The starting design is a 94-residue helical minibinder that rests against a bacterial carboxymuconolactone decarboxylase-like domain-containing protein, touching it mainly through its last three helices and its C-terminal tail. Every structure and outcome here is computed, so binding is predicted and never measured.

The target: MVPRKTRANPVHALKLPDQRRLDPAIKALFAKFKEKIGFVPNVFRSYTLRPSRLEHFRQYNNELMLGDSGLTRLEREMIAVVVSSVNHCHYCLVAHGAAVRVLSGDARLGDQLAANYRAAELPKRQRAMLDFTWKLSETPAAIEESDRAVLRRAGFSDEDIFDIAEVTGFYNASNRLASAVDARPNAEYFDMGR

The starting binder: SPEFRRILRKIEEGIRRVKESGGAEPEYEALVAVQAEFMRYRRRVGAAAARDVDEAGRAFNELMTDEELSRAARAARRRDKRLLKSFAIIVGIR

The binder's third helix lies along target residues Thr72 to Leu74, and its fourth forms salt bridges with target Glu35 and Lys36. Its fifth brings nonpolar side chains against target Ile37, Val102, Leu103 and Met192. Each variant is built on the best design so far, which we call the parent.

We begin with Lys85→Gln in the fifth helix, where the lysine leans on target Met192. Predicted affinity rises sharply, and this variant becomes the parent. Glutamine touches the same methionine, so the contacts leave the gain unexplained, although a neutral side chain may be easier to tuck against a nonpolar neighbor.

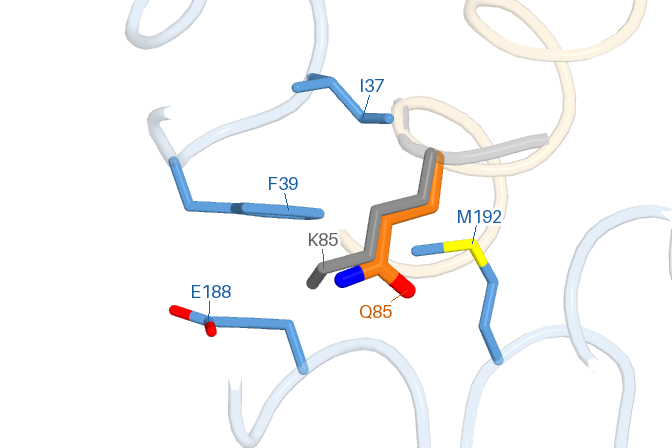
Lys85→Gln near target Ile37, Phe39, Glu188 and Met192, with the old side chain gray, the new one orange and target residues blue. The close-ups each come from a single predicted structure, whose polar contacts are dashed; some don't hold up in repeat predictions, and the text doesn't count them.

Next is Val53→Met + Ser70→Lys. The valine, in the third helix, only grazes target Arg73 and Leu103, while the serine, in the fourth, rests on target Glu35. The pair scores far below the parent and is dropped. Methionine packs on Leu103 and makes a backbone hydrogen bond to Arg73, and lysine reaches both Glu35 and target Lys36. Crowding or repulsion between the lysines could be responsible, but we cannot separate the two substitutions.

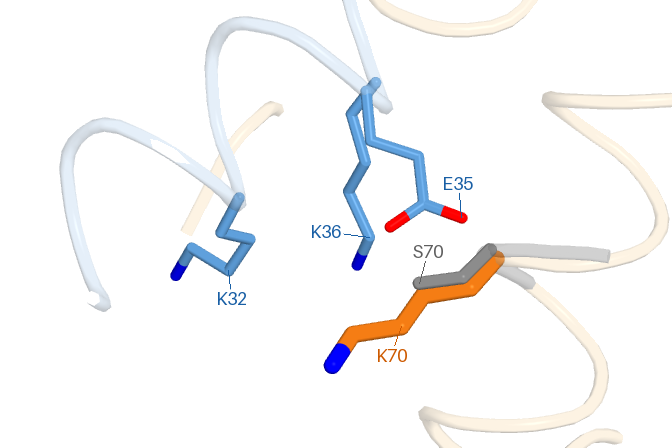
Ser70→Lys beside target Lys32, Glu35 and Lys36.

In Gln35→Phe + Ile90→Val, the second-helix glutamine has no lasting contact with the target, and the fifth-helix isoleucine hydrogen-bonds through its backbone to target Arg73. This variant is predicted to bind better, and both substitutions are kept. Phenylalanine also stays clear of the target, valine preserves the bond, and binder Arg94 gains a hydrogen bond to the backbone of target Leu66. The tail may settle more comfortably, though neither substitution can take the credit alone.

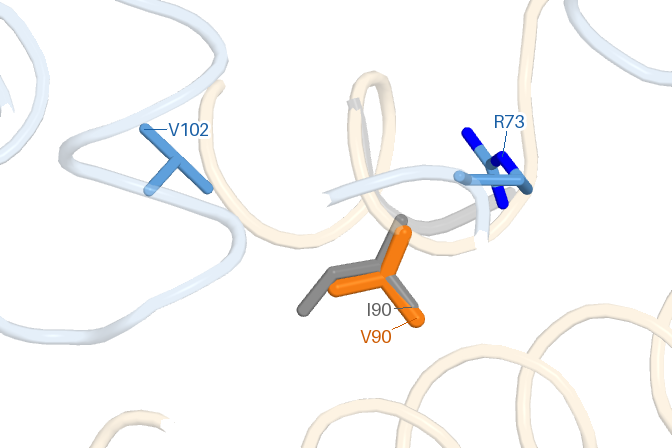
Ile90→Val with target Arg73 and Val102.

Ile93→Ser changes a tail residue that packs against target Phe33, Lys36 and Ile37. Predicted affinity falls, so the isoleucine stays. Serine reaches only Lys36, and binder Leu84, Ile89 and Arg94 each lose a contact, though a couple form elsewhere. A small polar group probably cannot cover this greasy patch.

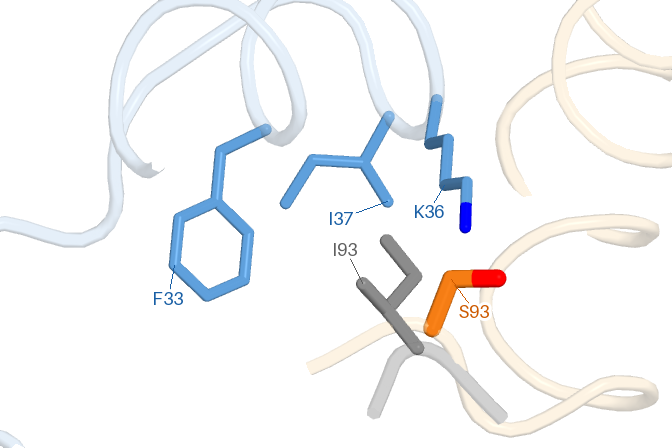
Ile93→Ser against target Phe33, Lys36 and Ile37.

Ala88→Tyr + Val90→Gln alters two fifth-helix positions: the alanine sits on target Ile37, and the valine makes the backbone bond to target Arg73. The variant is predicted to bind much worse and is set aside. Tyrosine adds contact with target Lys36, and glutamine reaches target Val102 and Leu103, hydrogen-bonding to the former's backbone. However, binder Ile93 loses target Phe33 and Ile37, and binder Ile89 loses target Met192. The added bulk seems to displace useful packing.

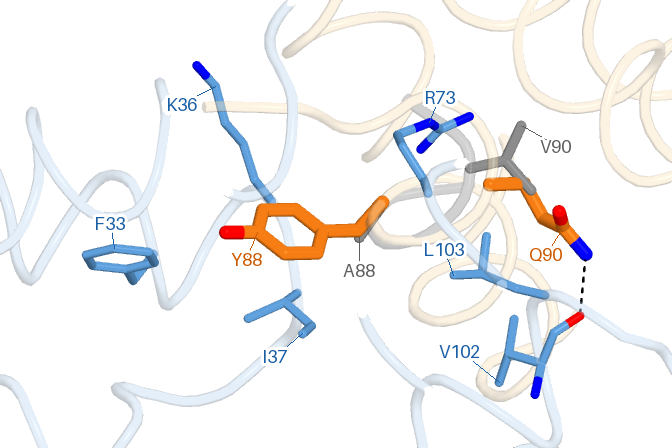
Ala88→Tyr + Val90→Gln among target Phe33, Lys36, Ile37, Arg73, Val102 and Leu103.

Ala47→Glu sits in the loop before the third helix, where alanine shares a backbone-to-backbone hydrogen bond with target Ser104. Predicted affinity holds steady, and the parent is retained. Glutamate gives up that bond and packs on target Leu109, close to the like charge of target Asp106. The gains and losses may cancel.

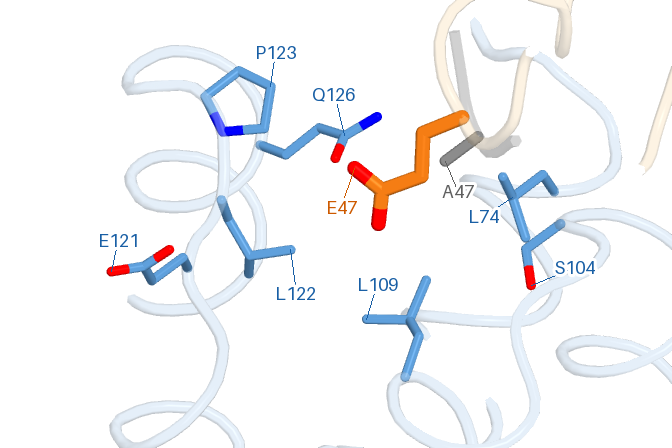
Ala47→Glu near target Leu74, Ser104 and Leu109.

Now consider Asp54→Glu + Asp66→Asn. Binder Asp54 packs on target Thr72 and Arg73 and hydrogen-bonds to the arginine's backbone, while binder Asp66 forms a salt bridge with target Lys36. Predicted affinity drops steeply, and both aspartates stay. Glutamate keeps its predecessor's contacts, but neutral asparagine hardly reaches Lys36, and binder Arg51 slips off Thr72. The lost salt bridge is a plausible cause, though the longer acid could also contribute.

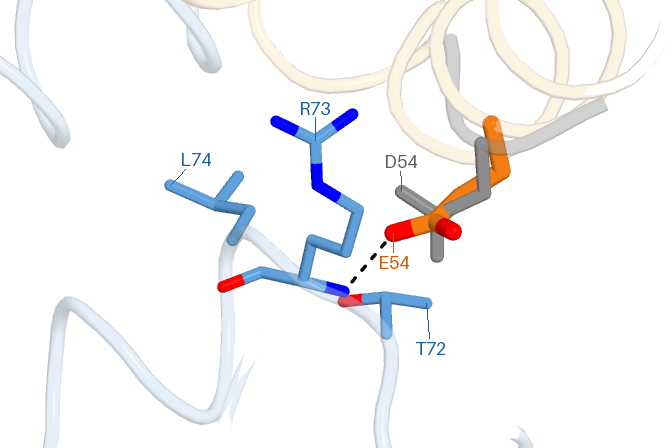
Asp54→Glu alongside target Thr72, Arg73 and Leu74.

With Arg42→Val we move to the second helix, where arginine hydrogen-bonds to the backbone of target Val102 and lies over target Ser104 and Gly105. The variant scores above the parent and replaces it. Valine only brushes that stretch, and binder Arg94 loses its hydrogen bond to target Leu66. The contacts do not account for the gain, but perhaps confining a long, charged side chain costs more than its hydrogen bond repays.

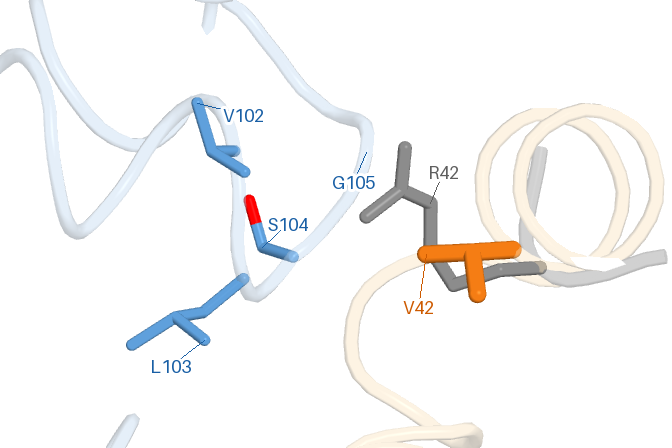
Arg42→Val facing target Val102, Leu103, Ser104 and Gly105.

Ile89→Val shortens a fifth-helix residue that packs on target Val102, Leu103 and Met192 and bonds through its backbone to target Arg73. It scores level with the parent and is not adopted. Valine loses only Met192, suggesting that this particular contact is dispensable.

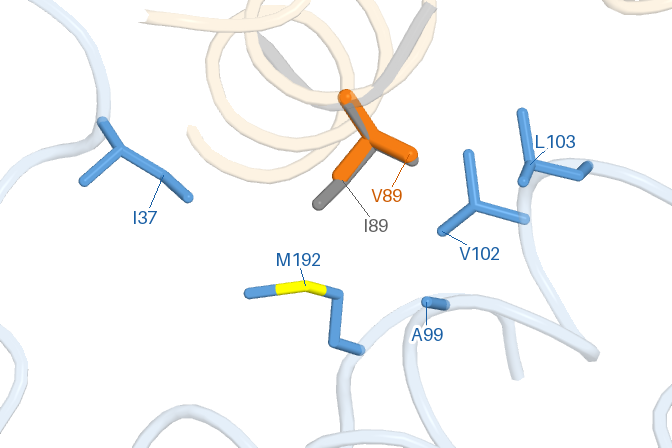
Ile89→Val among target Ile37, Ala99, Val102, Leu103 and Met192.

Arg82→Asp reverses a charge in the fifth helix, where arginine hydrogen-bonds to the backbone of target Arg194. Predicted binding is essentially unchanged, so arginine remains. Aspartate finds no stable partner on the target, which implies that the original bond adds little.

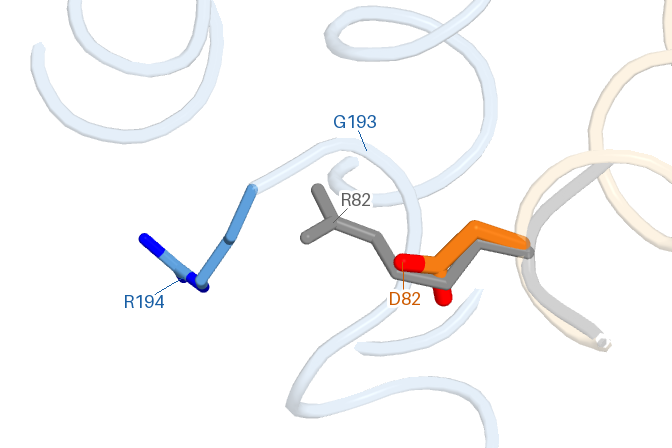
Arg82→Asp near target Gly193 and Arg194.

Ala50→Trp replaces a third-helix alanine nestled against target Thr72 and Leu74. This one is predicted to bind worse and is discarded. Tryptophan touches the same two residues, and some contacts appear elsewhere, but binder Arg51 loses Thr72 and binder Asp54 loses its packing on target Arg73. The large ring probably nudges the helix out of position.

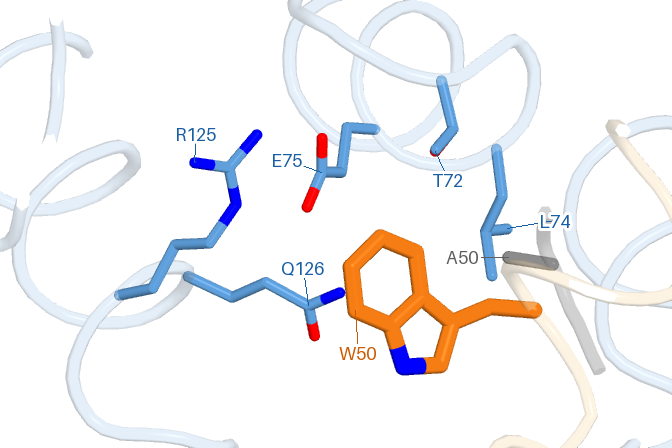
Ala50→Trp beside target Thr72, Leu74, Glu75, Arg125 and Gln126.

At the binder's C-terminus comes Arg94→Lys. The arginine packs on target Asn62 and Leu66, and its backbone hydrogen-bonds to target Lys32 and Arg58. Predicted affinity hardly moves, and the parent stands. Lysine keeps the backbone bonds and loses the packing, so that packing appears to matter little.

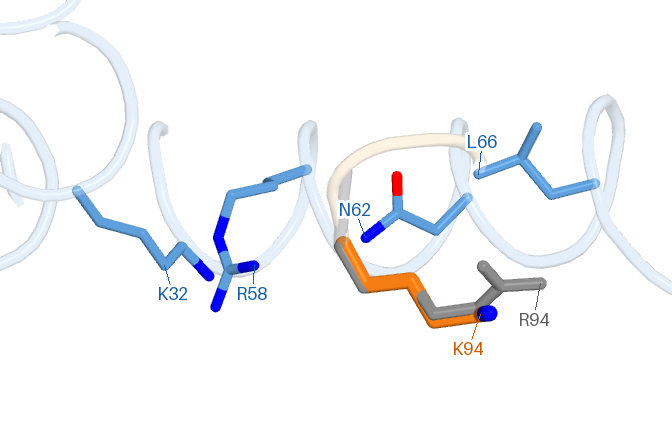
Arg94→Lys with target Lys32, Arg58, Asn62 and Leu66.

Ser70→Ala removes a hydroxyl that, in the current parent, hydrogen-bonds to target Glu35. The variant is predicted to bind about as well and is not carried forward. Alanine just skims Glu35 and target Lys36, and water may readily replace the missing bond.

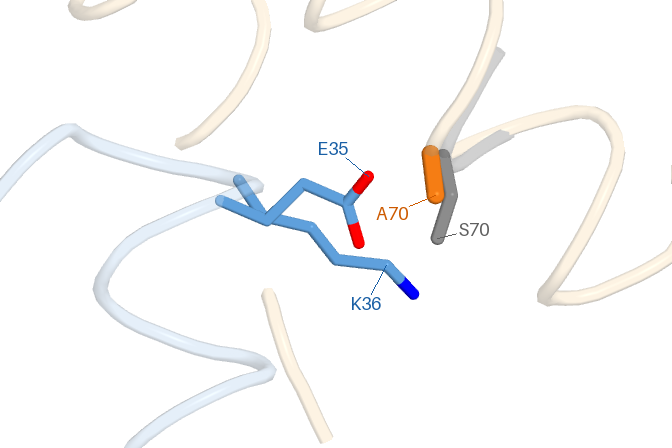
Ser70→Ala beside target Glu35 and Lys36.

Ala50→Gln + Gly92→Ala pairs the alanine on target Thr72 and Leu74 with a tail glycine that scarcely meets target Leu66 and Arg73. It scores below the parent, and neither substitution is kept. Glutamine adds a hydrogen bond to Thr72, and the new alanine packs on Leu66. As with tryptophan, position 50 may lack room, but the tail could equally need glycine's flexibility.

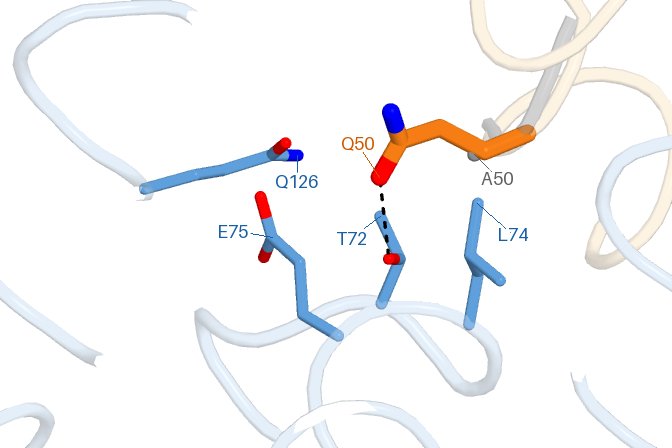
Ala50→Gln near target Thr72, Leu74, Glu75 and Gln126.

Ser70→Gly takes away the whole side chain that hydrogen-bonds to target Glu35. Predicted affinity is again about the same, and serine stays. Glycine makes only fleeting contact with Glu35 and target Lys36, further evidence that the hydroxyl is optional.

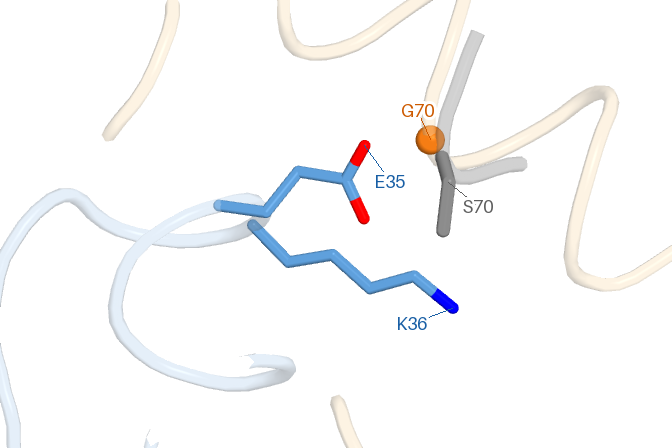
Ser70→Gly next to target Glu35 and Lys36.

Arg82→Glu revisits the arginine bonded to the backbone of target Arg194. The variant scores on a par with the parent, which is kept. Glutamate merely brushes Arg194, and with both acids tolerated, charge here seems unimportant.

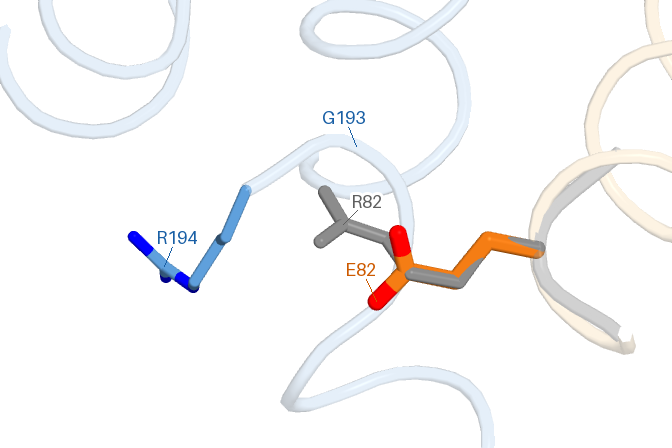
Arg82→Glu near target Gly193 and Arg194.

The best design overall carries Gln35→Phe + Arg42→Val + Lys85→Gln + Ile90→Val. It is predicted to bind far better than the starting design, with a confidently modelled interface.

Its sequence: SPEFRRILRKIEEGIRRVKESGGAEPEYEALVAVFAEFMRYVRRVGAAAARDVDEAGRAFNELMTDEELSRAARAARRRDKRLLQSFAIVVGIR

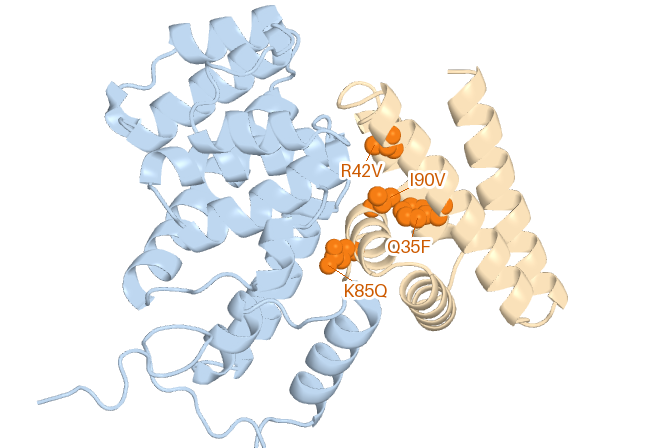
The final complex, with the target pale blue, the binder pale orange and the side chains that differ from the start as orange spheres.

So what does this target want? The predictions favor nonpolar packing from the binder's fifth helix and tail: a sizeable hydrophobic residue at 93 over target Phe33 and Ile37, and isoleucine or valine at 89 against target Val102 and Leu103, with backbone bonds from 89 and 90 to target Arg73. They prefer glutamine to lysine at binder position 85, valine to arginine at 42, and a small residue at 50.

On the evidence of paired substitutions, they also favor compact side chains at binder positions 88 and 90, and keeping the aspartates at 54 and 66, which face target Arg73 and Lys36. Binder positions 47, 82 and 94 tolerate the changes tried, and 70 accepts any of three small residues. The things to avoid are stripping the hydrophobic contact at 93 and adding bulk where the binder already fits closely, since several variants gain contacts that way and are still predicted to bind worse.